# Side-chain swaps in a nanobody against a Kurthia DUF4440 protein

The target is a DUF4440 domain-containing protein from Kurthia.

Target sequence: MMQIYDLEMRLQDYVYDEFDQMMDEDFIEFGTIGTQYTKQDQLNAIGKESPPTERFFRVEDYEERFVDESVILVTYKTTNILTKQQALRSSIWRKKEKDWKLFFHQGTLIK

Starting nanobody, numbered sequentially along the chain: DVQLQASGGGSVQAGGSLRLSCVASQNLLDFLSIGWYRQVPGSQRERVALIIRGRIRYAGSVEGRFTISRDNAKNSIYLQMNNLKPEDSAVYYCRAVGTGDYWGQGTQVTVSS

A model of the two together, with the target as the first chain:
């Protein structure tokens, strides 16, 4: 049973309030050229007035690996439907109280 | 330390076109989002067009008329503005958001009826 698949897929919607609720306060992301982005960086980039975008990634090879009862490593491959660019992606989700929070994300482009 | 230099504004008659350019002092891949905003004196800046992780969004008032694009090799962001209307008259600013929030100095667009 994939416990957080729907949550991980909702990241593609780029909805401010959803990101704010799903991201851990300590969330970080590594950018393609080595810049580290925080939760606030992501929220600033999205902007509060933005409507949901259409999902444009096709997802393959989705796996969840429990590191322990409260920490899941997620890995998958995405293909951008428009550009055909592929990436391998990883996320770490951490359970806080009753909610899973996104703690880490990185996408690595497949060349 | 990030610098954004906007240019390409000018005066044009209604129905005309202009192309705005914005050159960044660093690689555009260093940003989570890049976009164009505009401001009429006495009003807040409004978002006109945004690129966020390859997705493009437009304000409803410009959709179908304006096209945002970028050239990563030239660290440049563009706004092609077609079928311009007098209400498009404003100072246009490019913006880049990453670990910081950076704005260009603006370029004036004036559309006469």
């Amino acid at each position: 049973m994939m416990q957080i698949y729907d949550l991980e897929m909702r990241l593609q919607d780029y909805v401010y309030d959803e990101f704010d609720q799903m991201m851990d306060e300590d969330f970080i992301e590594f950018g393609t050229i080595g810049t580290q982005y925080t939760k606030q960086d992501q929220l600033n980039a999205i902007g509060k007035e933005s409507p949901p975008t259409e999902r444009f990634f096709r997802v393959e090879d989705y796996e969840e690996r429990f590191v322990d009862e409260s920490v899941i490593l997620v890995t998958y491959k995405t293909t951008n439907i428009l550009t055909k660019q592929q990436a391998l992606r990883s996320s770490i989700w951490r359970k806080k109280e009753k909610d899973w929070k996104l703690f880490f994300h990185q996408g690595t482009l497949i060349k | 330390d990030v610098q954004l230099q906007a240019s390409g504004g000018g005066s044009v008659q209604a129905g005309g076109s202009l192309r705005l350019s914005c050159v960044a002092s660093q690689n555009l891949l260093d940003f989570l989002s890049i976009g164009w905003y505009r401001q009429v004196p006495g009003s807040q800046r409004e978002r006109v067009a945004l690129i966020i992780r390859g997705r493009i969004r437009y304000a409803g008032s410009v959709e179908g008329r304006f096209t945002i694009s970028r050239d990563n090799a030239k660290n440049s962001i563009y706004l092609q503005m077609n079928n311009l209307k007098p209400e498009d008259s404003a100072v246009y600013y490019c913006r880049a958001v990453g670990t910081g929030d950076y704005w260009g100095q603006g370029t004036q667009v004036t559309v006469s009826s």

All structures and outcomes below are computed predictions, plausible but not verified by measurement.

## T99I

The swap T99I alters a threonine in the binder's CDR3 that rests against target Y37. Predicted binding is about level with that of the parent sequence, meaning the best design so far. Isoleucine keeps the contact and also reaches target T35, but the added surface seems to matter little, and T99 stays.

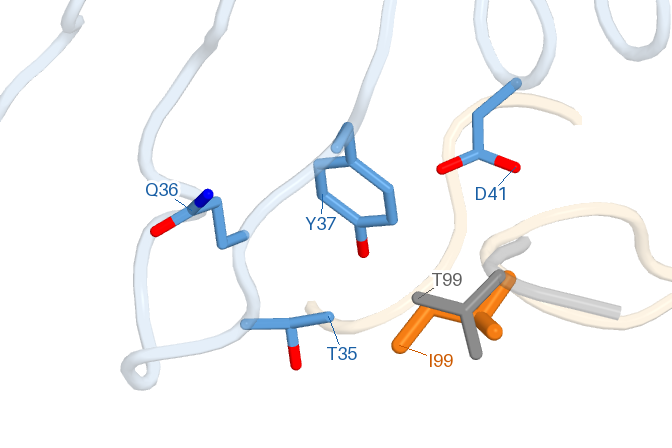
T99I near target T35, Y37 and D41, with the old side chain gray, the new one orange and target residues blue. Each close-up shows one of several predicted models, with close polar atoms joined by dashes; the text follows the consensus of the predictions, so the two can differ.

## G54A and R55T

Here two CDR2 swaps, G54A and R55T, are examined. Binder G54 has no steady partner, while binder R55 hydrogen-bonds to target T53 and the Q12 backbone and lies against Y14 and F56. Modelled binding is enhanced, and both swaps enter the parent sequence.

Binder A54 forms a backbone-to-backbone hydrogen bond with target F56 and touches F57, while binder T55 retains only target T53. The backbone pairing may outweigh the lost arginine contacts, though neither swap can be credited alone.

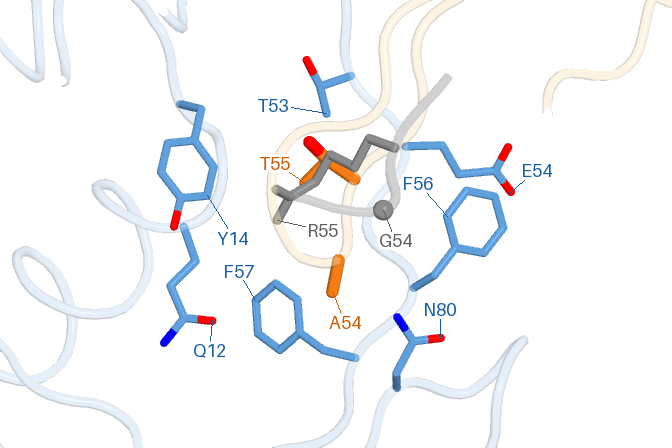
G54A and R55T beside target Y14, T53, F56 and F57.

## R53K and T99Q

Binder R53 forms a salt bridge with target E29 and a hydrogen bond with Y14, and binder T99 touches target Y37. If the binder is given R53K and T99Q, it is predicted to bind much as before, so neither is kept. Lysine preserves the salt bridge and still touches Y14, without the hydrogen bond. Glutamine adds contact with target T35 and a bond to the Q36 backbone. A positive charge may suffice at position 53, although the swaps could also offset each other.

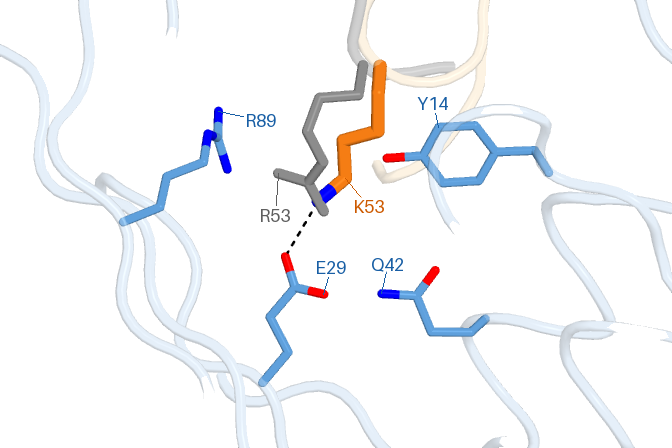
R53K among target Y14, E29, Q42 and R89.

## G98A and T99F

In CDR3, G98 only grazes target Y37 and D41, and T99 leans on the same tyrosine. With G98A and T99F, the binder is expected to bind far less avidly, and the pair is dropped. The model finds no reliable placement for this design. Crowding at the glycine is one possible cause, and the bulky phenylalanine is another.

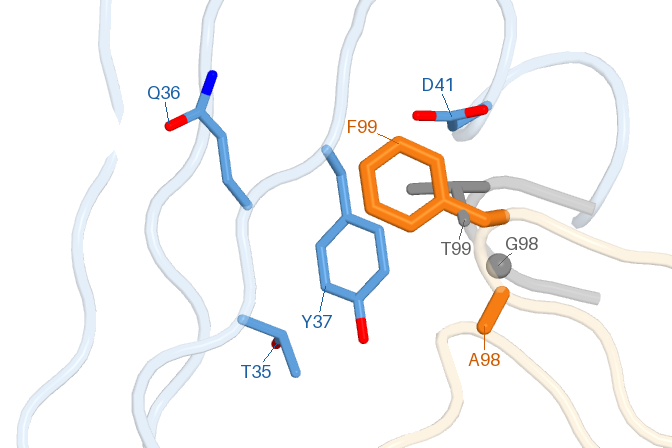
G98A and T99F near target T35, Q36, Y37 and D41.

## T99R

T99R puts a long, charged side chain where the binder's threonine meets target Y37. The predicted result is essentially no change from the parent sequence, which is retained. Like isoleucine and glutamine, arginine touches target T35 and Y37, suggesting a position with little chemical preference.

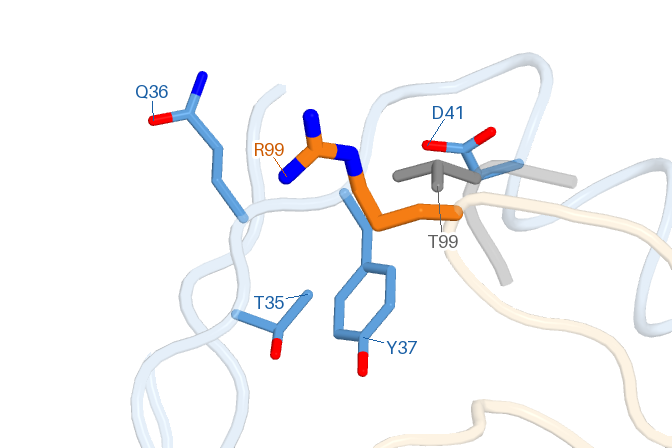
T99R alongside target T35, Q36 and Y37.

## D30R and L32I

This design examines D30R and L32I in CDR1. Binder D30 touches target I33 and hydrogen-bonds to T35 and, through its own backbone, to Y37. Binder L32 sits against target Y37, D41, Q42 and A45. Computed binding is enhanced, and both swaps are carried forward.

Arginine keeps the backbone bond and the I33 contact, and lies against T35 without hydrogen-bonding to it. Isoleucine has the same partners as leucine. These similar contacts do not explain the gain or reveal which swap supplies it.

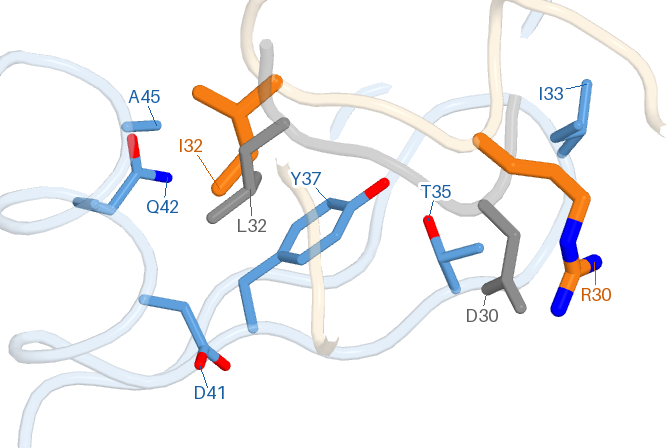
D30R and L32I with target I33, T35, Y37, D41, Q42 and A45.

## T55R

Binder T55 now rests on target P52 and on the target's own R55. If T55R restores the original arginine, the binder is predicted to bind worse, so threonine stays. The arginine gains a salt bridge with target D13 and hydrogen bonds to the backbone of Q12, T53 and E54, but it also brings positive charge close to target R55. Repulsion and the cost of confining a flexible side chain may outweigh the new bonds.

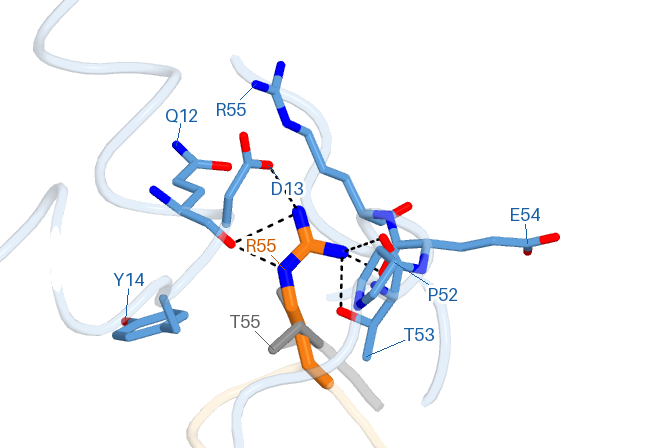
Binder T55R among target Q12, D13, T53, E54 and R55.

## I52L

Binder I52, in CDR2, contacts a hydrophobic patch of target Y14, A45 and I46. With I52L, the modelled binder holds the target about as before, and the swap is not adopted. Leucine keeps Y14 and I46 but loses A45, so the two isomers appear to serve similarly in this parent sequence.

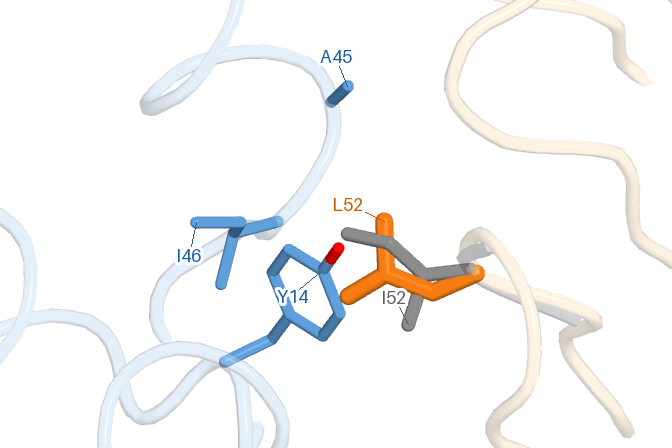
I52L against target Y14, A45 and I46.

## L50F

L50F enlarges a CDR2 residue that only brushes target A45 and I46. Predicted binding regresses from that of the parent sequence, and leucine is retained. Phenylalanine makes the same marginal contact, while binder T55 loses its hold on target R55. The ring may disturb the loop without adding useful packing.

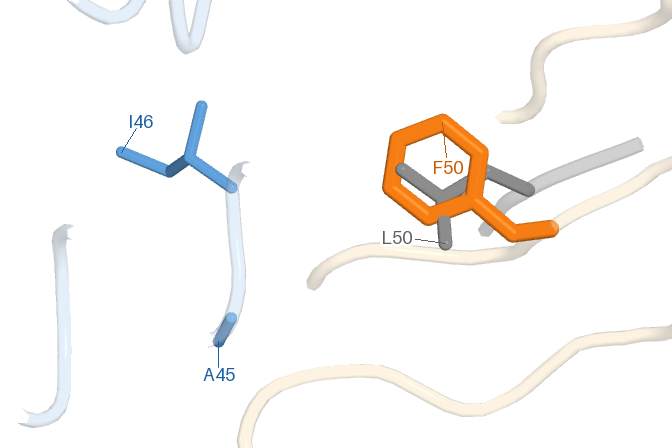
L50F near target A45 and I46.

## S33Y

Here S33Y is examined, replacing a CDR1 serine that touches target A45 and hydrogen-bonds to its backbone. Predicted binding is greatly diminished, and the swap is discarded. No dependable bound arrangement emerges. Tyrosine is probably too large for a site so close to the target helix.

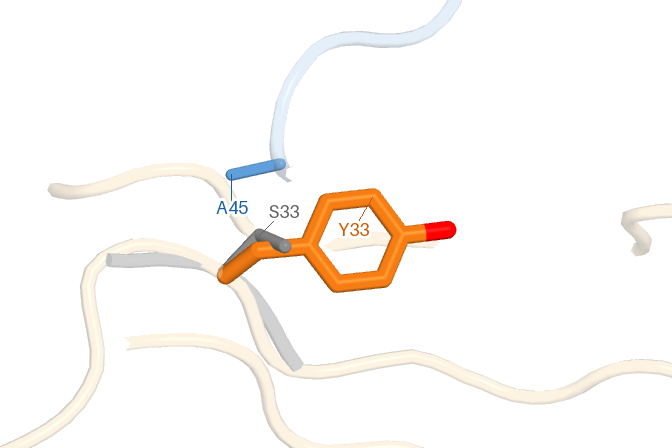
S33Y beside target A45.

## I52R and G98L

Binder I52 lies on target Y14, A45 and I46, and binder G98 skims target Y37 and D41. Given I52R and G98L, the binder is expected to bind far worse, and the parent sequence stands. The complex is too uncertain for contacts to be read. Burying a charge in a hydrophobic patch, crowding the glycine site, or both could be responsible.

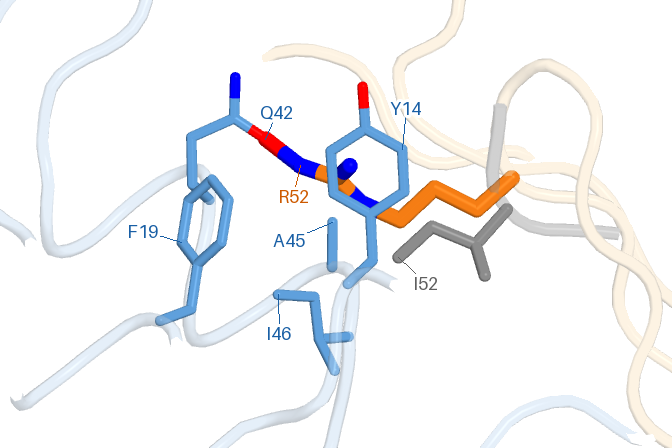
I52R among target Y14, F19, Q42, A45 and I46.

## S33P

S33P also replaces the binder serine that hydrogen-bonds to the backbone of target A45. With this swap, the model suggests far less avid binding, so serine remains. The design has no trustworthy docked position. Proline cannot donate a hydrogen bond and restricts the backbone. Together with the tyrosine result, this suggests a need for a small hydrogen-bond donor.

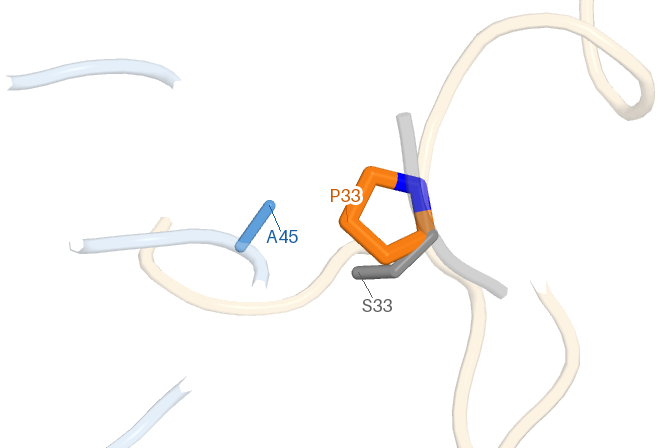
S33P laid onto the earlier design's pose, beside target A45.

## L29Y

L29Y changes a CDR1 leucine that touches target I33. The prediction is a regression in binding from the parent sequence, and the swap is left out. Tyrosine keeps I33, reaches target L109 and hydrogen-bonds to Q85. These added contacts do not account for the decline.

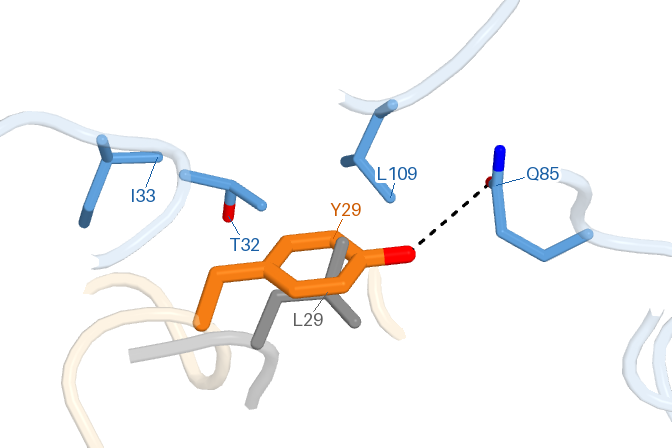
L29Y with target I33, Q85 and L109.

## R57W

This design examines R57W in CDR2. The arginine lies along target Y14, P51 and P52 and hydrogen-bonds to the backbone of D13, Y14 and S50. Modelled binding is enhanced, and tryptophan joins the parent sequence.

Binder W57 covers target E49, P51 and P52 and hydrogen-bonds to both the backbone and side chain of S50. Aromatic rings pack well against prolines, which may be why this target loop favors tryptophan.

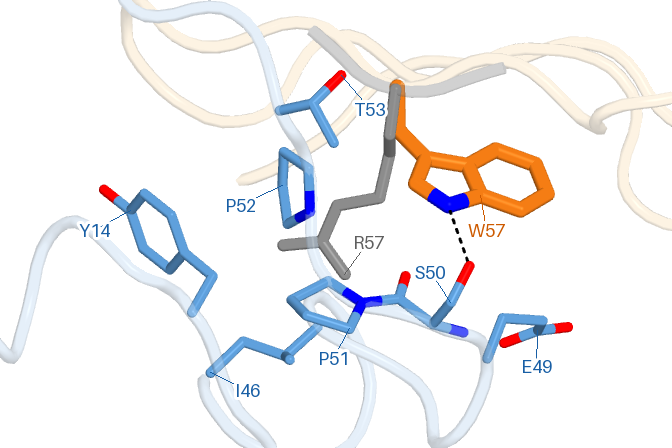
R57W near target Y14, E49, S50, P51 and P52.

## G98H and T99M

Binder G98 lies at the fringe of target Y37 and D41, with binder T99 against that tyrosine. If the binder receives G98H and T99M, it is predicted to bind far worse, and neither is kept. The model cannot place it with any certainty. Every design that replaces G98 fares similarly, whereas position 99 accepts several side chains. This points to the glycine, although it is never swapped alone.

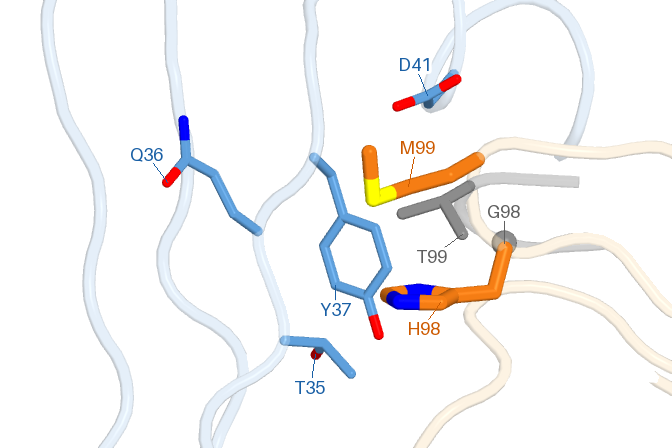
G98H and T99M laid onto the earlier design's pose, near target Y37 and D41.

## I52L in the presence of W57

In the current parent sequence, binder I52 touches target Y14 and I46 but no longer A45. With I52L, the binder is predicted to bind more avidly, and the swap is kept.

Leucine has the same partners, and the changes lie elsewhere. Binder I56 and Y58 gain contact with target E54, although binder E63 brings a like charge near it and binder W57 loses target P51. The earlier, neutral I52L design differs only in lacking R57W, so leucine may help CDR2 settle differently once tryptophan is present.

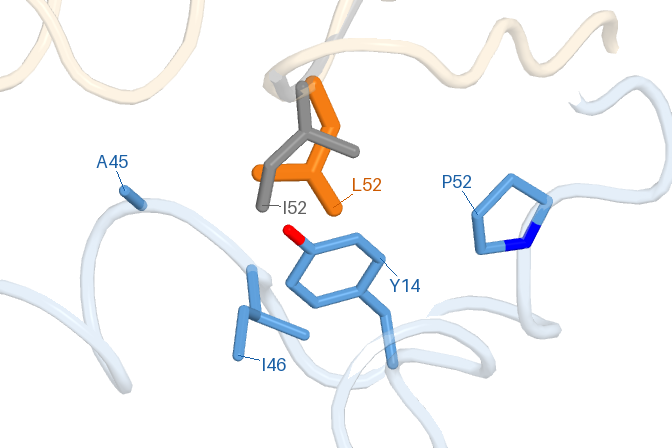
I52L with target Y14, A45, I46 and P52.

## The resulting nanobody

The best design carries D30R, L32I, I52L, G54A, R55T and R57W. Its predicted binding is far better than that of the starting nanobody, and its interface is modelled with confidence.

Final sequence: DVQLQASGGGSVQAGGSLRLSCVASQNLLRFISIGWYRQVPGSQRERVALILRATIWYAGSVEGRFTISRDNAKNSIYLQMNNLKPEDSAVYYCRAVGTGDYWGQGTQVTVSS

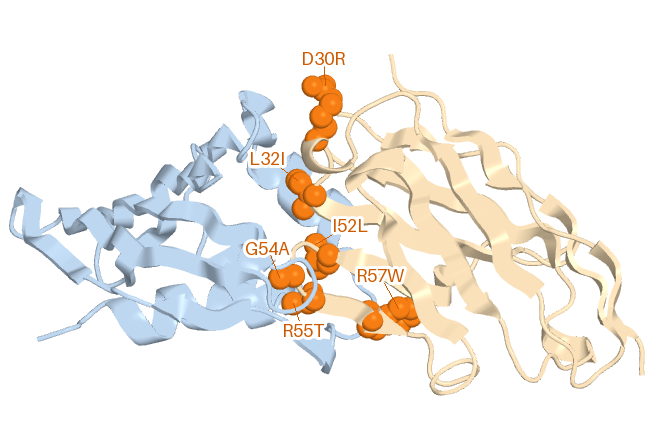
The final complex, with the target pale blue, the binder pale orange and side chains that differ from the start as orange spheres.

## What the predictions favor

In CDR2, the predictions favor an aliphatic residue at position 52 against target Y14 and I46, with leucine preferred when tryptophan at 57 covers the target loop from E49 to P52. Position 53 pairs a positive charge with target E29. Small residues suit binder positions 54 and 55, where alanine bonds to the backbone of target F56 and threonine avoids placing a charge beside target R55.

In CDR1, they favor leucine over tyrosine at 29, arginine at 30 together with isoleucine at 32 around target Y37, and serine at 33 against target A45. In CDR3, glycine is the safest choice at 98, while 99 tolerates several side chains without benefit.

The swaps to avoid are tyrosine or proline at binder position 33, phenylalanine at 50, arginine at 55 and, on evidence from paired swaps only, charge at 52 or added bulk at 98. Extra contacts alone do not ensure better predicted binding, and a neutral swap can become useful after a nearby residue changes.